Side-chain replacements in a nanobody designed against a histidine phosphatase family protein

The target is a histidine phosphatase family protein from Candidatus Uhrbacteria.

Target sequence: MSKRTVYLVLVRHTQTDHNAEHRYSGAREDVPLNETGLEQARGLANTLGLLRLSFEPVWCSDLIRTQQVGRIIAGLVDRRLVLDPRLREVDIGQMGGLIKNEALARFPEPHFRTSSSDFDFTSIGGESRTQVVARLQACFDQILETYGAPDDENAVFVIVISHGTALRIMLEELGINPPVLHEQGGFQTICYSKEVDND

Starting nanobody, numbered sequentially along the chain: QVQLQESGGGLVQPGGSLRLSCAASGRISDNYFASWFRQAPGKEREFVATAWIARNRTFYADSVQGRFTVSRDNAKNTVYLQMNSLKPEDTAVYYCAIINLNGGLSDLVYWGQGTQVTVSS

A model of the two together, with the target as the first chain:
Amino acid sequence: MSKRTVYLVLVRHTQTDHNAEHRYSGAREDVPLNETGLEQARGLANTLGLLRLSFEPVWCSDLIRTQQVGRIIAGLVDRRLVLDPRLREVDIGQMGGLIKNEALARFPEPHFRTSSSDFDFTSIGGESRTQVVARLQACFDQILETYGAPDDENAVFVIVISHGTALRIMLEELGINPPVLHEQGGFQTICYSKEVDND
Amino acid sequence: QVQLQESGGGLVQPGGSLRLSCAASGRISDNYFASWFRQAPGKEREFVATAWIARNRTFYADSVQGRFTVSRDNAKNTVYLQMNSLKPEDTAVYYCAIINLNGGLSDLVYWGQGTQVTVSS
């Protein structure tokens, strides 16, 4: 049995007007980056370019705000962009588009909090934590299956562009602490590995 | 709020050696690249070497592989670049950088001021 390894550079998209207004976007509000967010994306891409590491295709949520970051990064590192809806933000159902305090007042139950270990938005048209983890893990497993190396010295870096809550809960599921993806444009590099049988 | 100061540059003959140091002050996260870049006159800044502290991994540009060794002394917050078998084409200003691998936009990268290395016969 051998271990497959890939390094994931997990990137939270940069600023939108919803972020600046402390408003939930979720998966339903397909808002673009604002001008600050575009400048942030260019700065982030320049920093990633400084690494000069071998990058495989950039994997990216298909929401506009992540696609905009992804096109800027993929262009600079000269790699293709792979869009994958499994990388989307948590679908928070009817809470999408609300200012945070308004959402908390209208949906006061604890399971409508992404900080809850058992959050579940399915009764208001969204996703449960289990559903989000399942789709993210399936995506990460496909990346590992596609690009994983049998040893750390040959492991490649894959940039994965997604969203704050989605990435945080996946990092928690992986037991990786503390996550630092609380800021728009934040990123965290992890070693993703699984034991596999030899071919 | 990380500040970096390079030292150890100078004039050396081809085939010689130098050891560059980069002293860091301020608070550094525990997951970062400690990297060296260089810039020759009229050229773009280019990657030289990096140490990934959290994973104890190193990466080198092809042009320096086997000649340069990067290391870090965590107790002293100091990054080193040992340069052996120096060639005229290694002549450049050498910059150290801390590239945060778990960071936000305000602390993605910190640069030193640079130190000149000149390799001439």
């Amino acid at each position: 049995m051998s271990k497959r390894t890939v390094y994931l550079v997990l990137v939270r998209h940069t600023q939108t007007d919803h972020n600046a207004e402390h408003r939930y976007s979720g998966a339903r509000e397909d808002v673009p980056l604002n001008e600050t967010g575009l400048e942030q994306a260019r700065g982030l891409a320049n920093t990633l370019g400084l690494l000069r590491l071998s990058f495989e295709p950039v994997w990216c949520s298909d929401l506009i705000r992540t696609q905009q970051v992804g096109r800027i990064i993929a262009g600079l590192v000269d790699r293709r962009l792979v869009l994958d809806p499994r990388l989307r933000e948590v679908d928070i159902g009817q809470m999408g588009g609300l200012i945070k305090n308004e959402a908390l007042a209208r949906f006061p139950e604890p399971h409508f909090r992404t900080s809850s270990s058992d959050f579940d938005f399915t009764s208001i048209g969204g996703e449960s934590r289990t559903q989000v983890v399942a789709r993210l893990q399936a995506c990460f497993d496909q990346i590992l299956e596609t690009y994983g190396a049998p040893d750390d010295e040959n492991a490649v870096f894959v940039i994965v562009i997604s969203h704050g809550t989605a990435l945080r809960i996946m990092l928690e599921e992986l037991g990786i602490n503390p996550p630092v993806l609380h800021e728009q444009g934040g990123f965290q590099t992890i070693c993703y590995s699984k034991e596999v049988d030899n071919d | 709020q990380v500040q970096l100061q390079e030292s150890g540059g100078g004039l050396v003959q081809p085939g010689g050696s130098l050891r560059l140091s980069c002293a860091a002050s301020g608070r550094i996260s525990d997951n970062y690249f400690a990297s060296w870049f260089r810039q020759a006159p009229g050229k773009e800044r280019e990657f030289v070497a990096t140490a990934w502290i959290a994973r104890n991994r190193t990466f080198y540009a092809d042009s320096v592989q086997g000649r340069f060794t990067v290391s870090r002394d965590n107790a002293k917050n100091t990054v080193y670049l040992q340069m052996n078998s120096l060639k005229p084409e290694d002549t450049a200003v050498y910059y150290c950088a801390i590239i945060n691998l778990n960071g936000g936009l305000s602390d993605l990268v910190y640069w030193g001021q640079g130190t000149q290395v000149t390799v001439s016969s």

All structures and outcomes here come from computational prediction, and none has been measured in an experiment.

The first candidate makes the replacement G104->P in the binder's CDR3 and ranks level with the starting design, which remains the incumbent. The glycine only grazes target E183 and G186, and the proline only grazes target F187. The loop appears to tolerate a more rigid residue here without gaining useful contact.

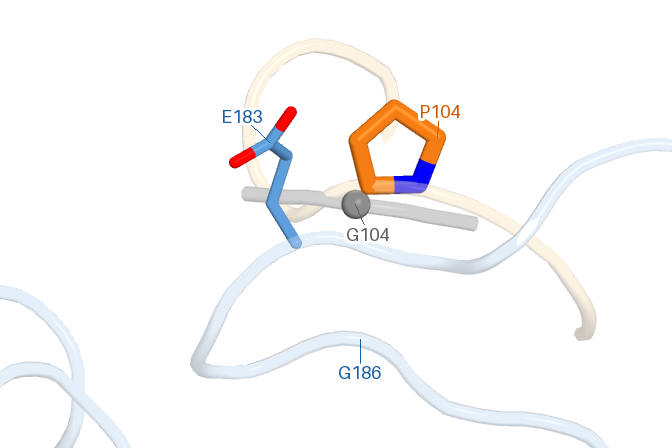
G104->P beside target E183 and G186, with the old side chain in gray, the new one in orange and target residues in blue. Throughout, dashed lines are the polar contacts of just the one model drawn; the discussion ignores those that don't recur across predictions.

Combining R55->F in CDR2 with G103->L in CDR3 puts the next candidate far behind in the prediction. In the incumbent, R55 forms a salt bridge with target D152 and rests against target C191, while G103 hydrogen-bonds to target F187, backbone to backbone. The candidate cannot be placed reliably, so lost charge and added bulk are both possible causes.

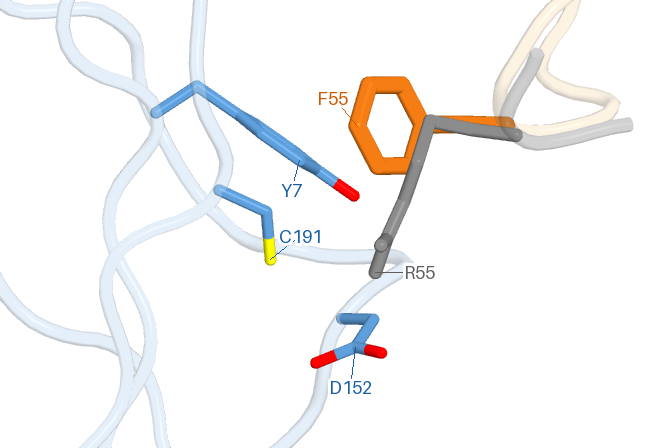
R55->F with target Y7, D152 and C191.

Together, F59->I in CDR2 and N102->S and G103->A in CDR3 are predicted to strengthen binding, and this candidate becomes the incumbent. I59 largely gives up the phenylalanine's packing against target L53 and F157. S102 loses contact with target V180 but keeps the hydrogen bond to the backbone of target T189, and A103 preserves the backbone bond to target F187. Binder R57 gains a bond to the backbone of target A155. Smaller side chains at binder positions 59 and 102 may let the loops settle better, but no single replacement can be credited.

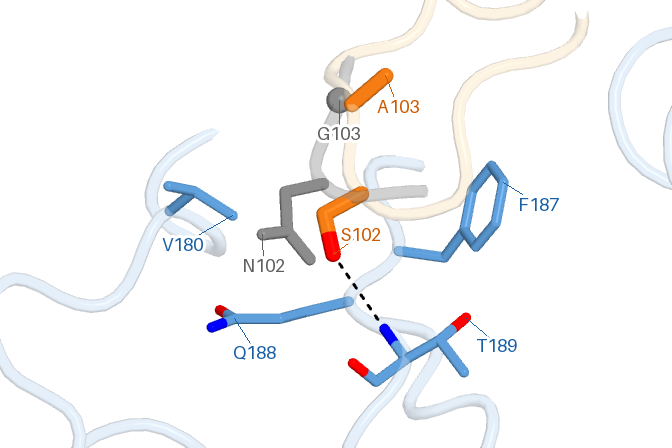
N102->S and G103->A with target V180, F187, Q188 and T189.

A candidate carrying R57->P in CDR2 and L108->T in CDR3 ranks lower and is set aside. P57 loses the arginine's bond to target A155 and finds no lasting partner. T108 still meets target F187 but no longer reaches L44 and T47 on the target helix. New packing by binder I59 and V109 apparently does not compensate.

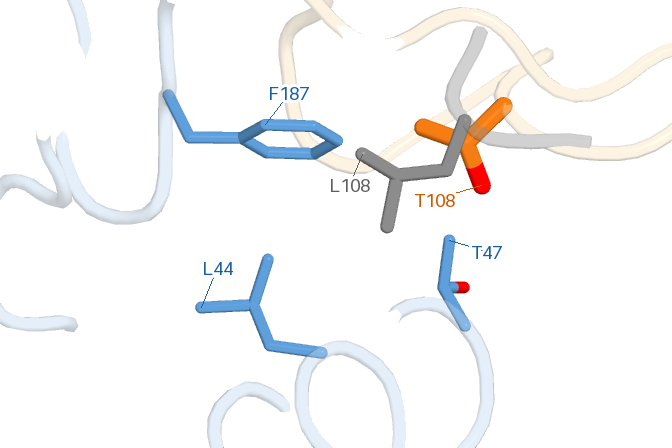
L108->T with target L44, T47 and F187.

With I59->L in CDR2, the ranking is essentially unchanged and the incumbent stays. Isoleucine brushes target loop residues R52 and L53, whereas leucine lies more fully against R52. Either aliphatic shape seems acceptable.

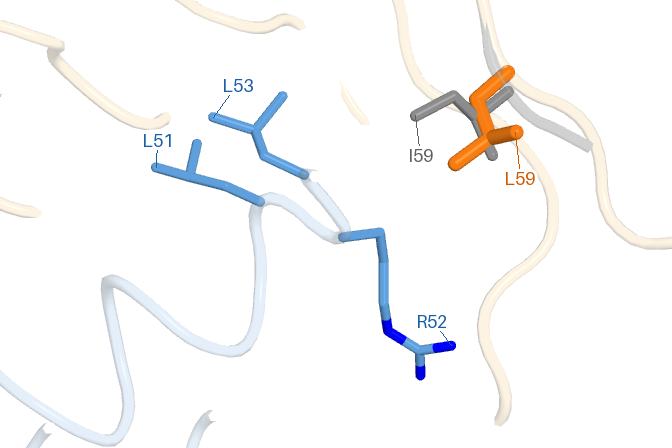
I59->L with target L51, R52 and L53.

Pairing G104->P with L108->T in CDR3 brings the candidate out ahead in the prediction, and both are carried forward. T108 trades the leucine's packing against the target helix for a hydrogen bond to T47, absent from the earlier threonine candidate, and keeps its contact with target F187. P104 remains peripheral, near target G185 and G186. Binder T50 gains a bond to the backbone of target L51, and binder L101 reaches target V9. Since the proline alone was neutral in the starting design, the gain may depend on the threonine or on the combination.

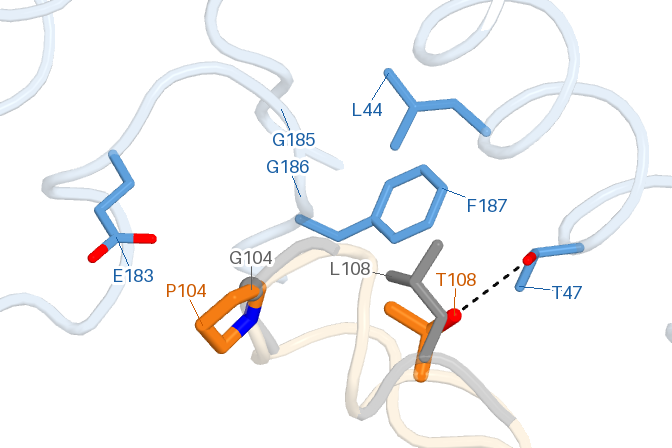
L108->T and G104->P with target L44, T47, E183, G185, G186 and F187.

Made on its own, R57->P in CDR2 ranks higher and joins the incumbent. Where the arginine bonded to the backbone of target A155, the proline now nestles against target N154, A155 and F157. Binder W52 also reaches A155, and binder R55 exchanges its salt bridge with target D152 for hydrogen bonds to the backbone of target D151 and E153. Proline plausibly shapes CDR2 to fit this target loop. It found no such seat in the earlier candidate, so its value appears to depend on the rest of the binder.

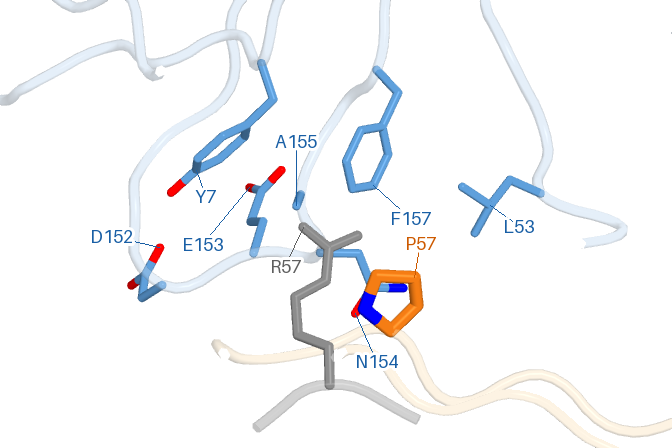
R57->P with target Y7, L53, D152, E153, N154, A155 and F157.

The replacements F33->Y in CDR1, N56->F in CDR2 and P104->L in CDR3 are predicted to weaken binding greatly, and none is kept. Y33 adds a bond to the backbone of target L51 but loses target F157. F56, replacing a marginal asparagine, occupies target Y7 and F157, while L104 leans on target E183. Binder W52 loses its contacts with Y7, A155 and F157, which suggests displacement by F56, although the replacements are not separated.

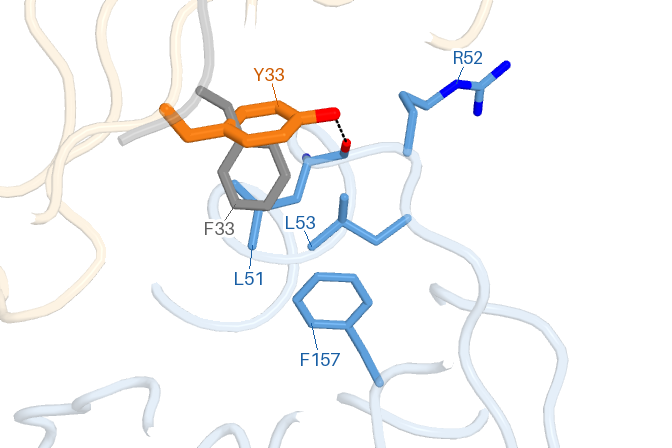
F33->Y with target L51, R52, L53 and F157.

L105->P in CDR3 ranks far below the incumbent. The leucine lies along the target helix at Q40, G43 and L44, whereas the proline meets only target G185. CDR2 changes too, with R55 returning from its backbone bonds to the salt bridge with target D152. A short, constrained side chain probably cannot cover the helix as leucine does.

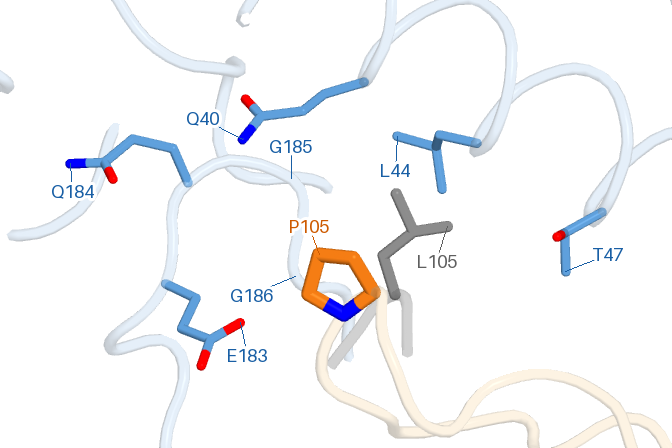
L105->P with target Q40, L44, T47 and E183 to G186.

The candidate with I99->L in CDR3 falls far behind in the prediction. Isoleucine fits against L50 and L51 of the target helix, while leucine contacts T47 and L51, and the binder shifts. Binder W52 moves from target A155 toward T189 and I190, and binder R55 loses its bonds to target Y7 and D151. The two isomers are similarly hydrophobic, so the position of the branch probably matters.

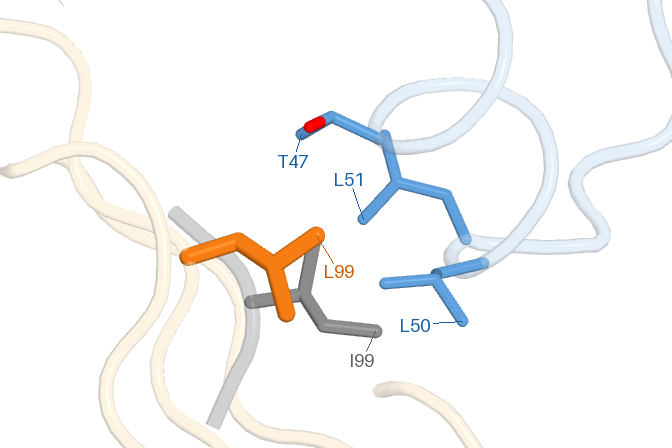
I99->L with target T47, L50 and L51.

S29->F in CDR1 leaves the ranking about where it was and is not adopted. Neither side chain holds a contact with the target. Binder R55 gains a salt bridge with target D151 and binder N56 a backbone bond with target A155, without evident benefit.

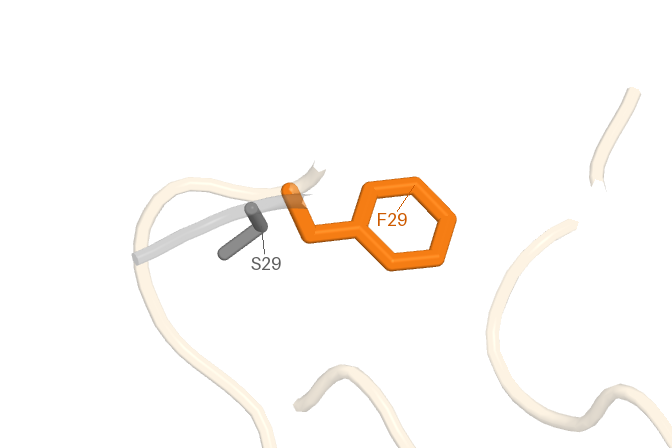
S29->F, with no target residue near enough to be drawn.

Joining R55->M in CDR2 to S102->V in CDR3 is predicted to weaken binding sharply. Methionine cannot reproduce the arginine's hydrogen bonds to target Y7, D151 and E153, and makes no stable contact. V102 touches target V180 but loses the serine's bond to the backbone of target T189. Binder W52 again drifts toward target T189 and I190. Both replacements remove a polar anchor, and either could account for the decline.

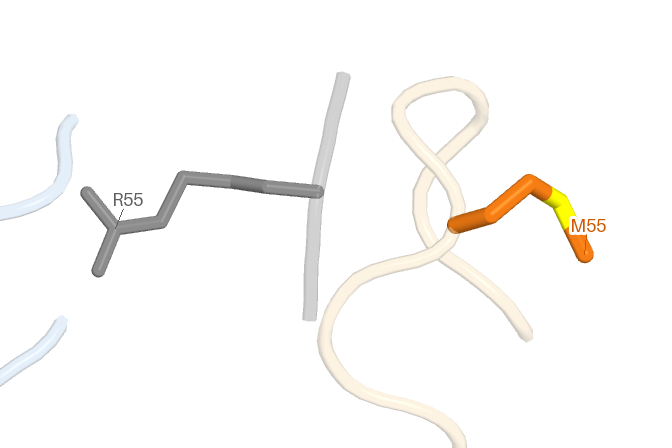
R55->M, with the old binder laid onto the new pose and no target residue near enough to be drawn.

N56->V in CDR2 with A103->S in CDR3 ranks much lower. Valine loses the asparagine's faint contact with target N154 and A155. S103 only skims target G186 and F187, without the alanine's backbone bond to F187, and binder L105 loses target G43. Disturbed backbone pairing is a plausible cause, though an effect of the valine cannot be excluded.

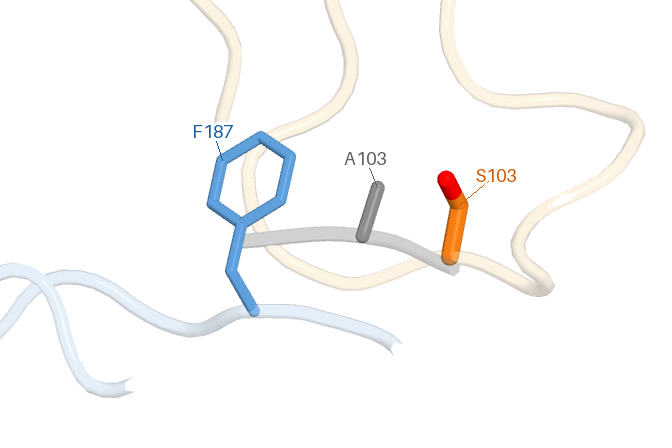
A103->S with target F187.

A candidate bearing F33->I in CDR1, I59->L in CDR2 and T108->N in CDR3 comes out far behind, with no dependable predicted arrangement. In the incumbent, F33 spans target L51, L53 and F157, I59 meets target L53, and T108 bonds to target T47. Because I59->L was neutral earlier, suspicion falls more on the lost aromatic ring or the lost threonine.

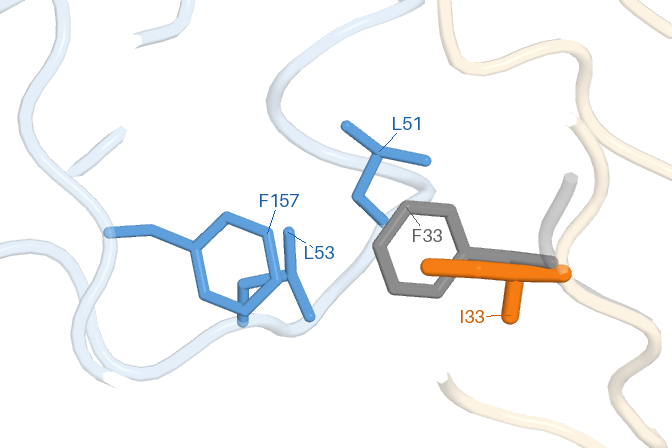
F33->I with target L51, L53 and F157.

F33->G in CDR1, together with R55->K and I59->K in CDR2, also ranks far lower, and the complex is too uncertain to yield contacts. Glycine removes the ring from the target's hydrophobic patch, K55 keeps the charge but lacks arginine's hydrogen-bonding geometry, and K59 puts a charge where isoleucine met target L53. Any of these could contribute.

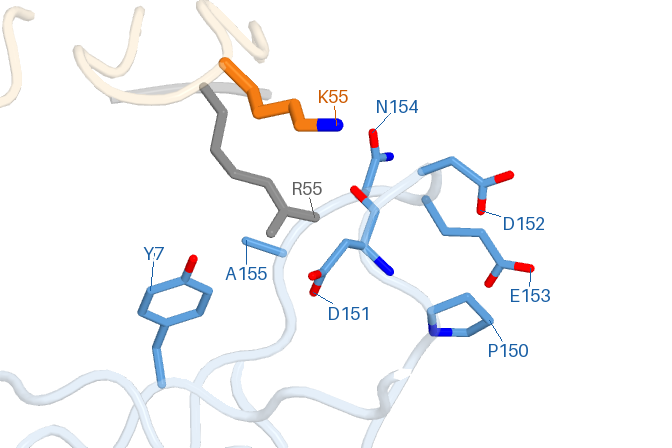
R55->K, laid onto the incumbent's pose, with target Y7 and P150 to A155.

With T50->M and R55->E in CDR2 and S102->L in CDR3, predicted binding weakens greatly and no credible placement emerges. Methionine adds bulk where threonine met target L51, glutamate would bring negative charge toward target D151 and E153, and leucine lacks the hydroxyl available to bond with target T189. These explanations remain untested individually.

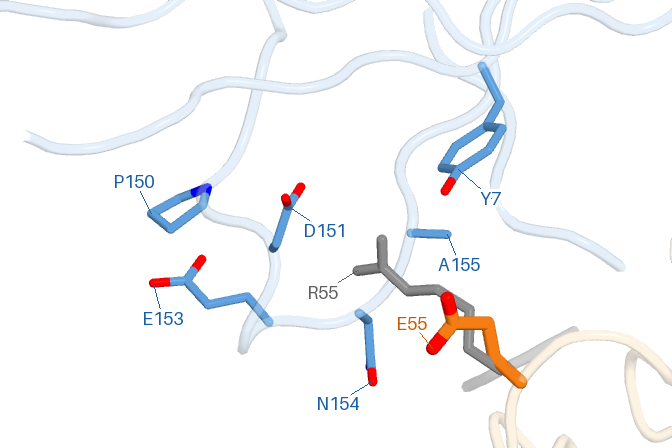
R55->E, laid onto the incumbent's pose, with target Y7, P150, D151, E153, N154 and A155.

D107->E in CDR3 makes no appreciable difference to the ranking, and the incumbent stands. Neither acidic side chain engages the target, and a new backbone bond between binder L105 and target G185 brings no clear advantage.

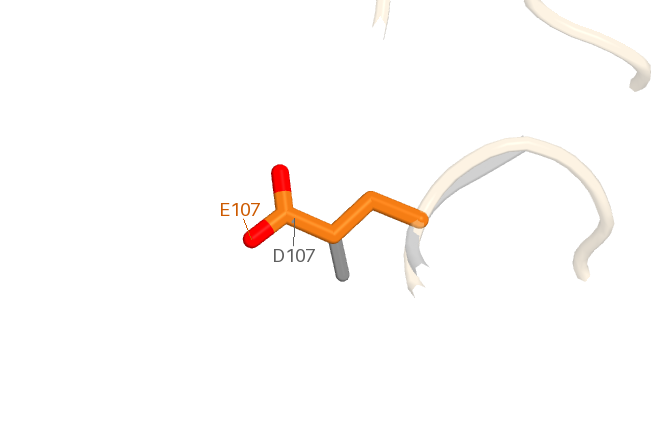
D107->E, with no target residue near enough to be drawn.

The best design overall carries R57->P, F59->I, N102->S, G103->A, G104->P and L108->T. It ranks far above the starting nanobody, and its interface is predicted with confidence.

Final sequence: QVQLQESGGGLVQPGGSLRLSCAASGRISDNYFASWFRQAPGKEREFVATAWIARNPTIYADSVQGRFTVSRDNAKNTVYLQMNSLKPEDTAVYYCAIINLSAPLSDTVYWGQGTQVTVSS

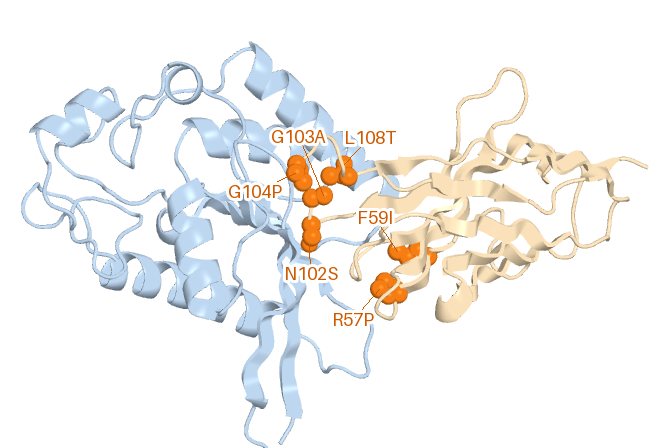
The final complex, with the target in pale blue, the binder in pale orange and side chains that differ from the start as orange spheres.

Against this target, the predictions favor a binder that covers the helix from Q40 to L51 with hydrophobic side chains: isoleucine at binder position 99 and leucine at 105, supported by V109 and framework F37 and W111. Binder T108 suits the helix's polar T47 in this setting. Binder F33 and W52 provide aromatic cover around target L51, L53, Y7 and F157, with a medium-sized aliphatic residue at binder position 59 alongside.

The predictions also favor hydrogen bonds to exposed target backbone. Binder L101, S102 and A103 run along target F187 to T189, with L101 reaching into the hydrophobic group of V9, L48 and L51, and small residues at 102 and 103. Binder R55 bonds to target Y7 and the acidic loop from D151 to E153, while P57 fits beside it once the rest of the binder allows. Binder positions 29 and 107 tolerate the replacements tried.

The clearest changes to avoid are leucine at binder position 99 and proline at 105. Every candidate that replaces binder F33, R55 or N56, or puts a hydrophobic residue at 102, also ranks far lower, but each carries other replacements, so the predictions argue less firmly against those changes.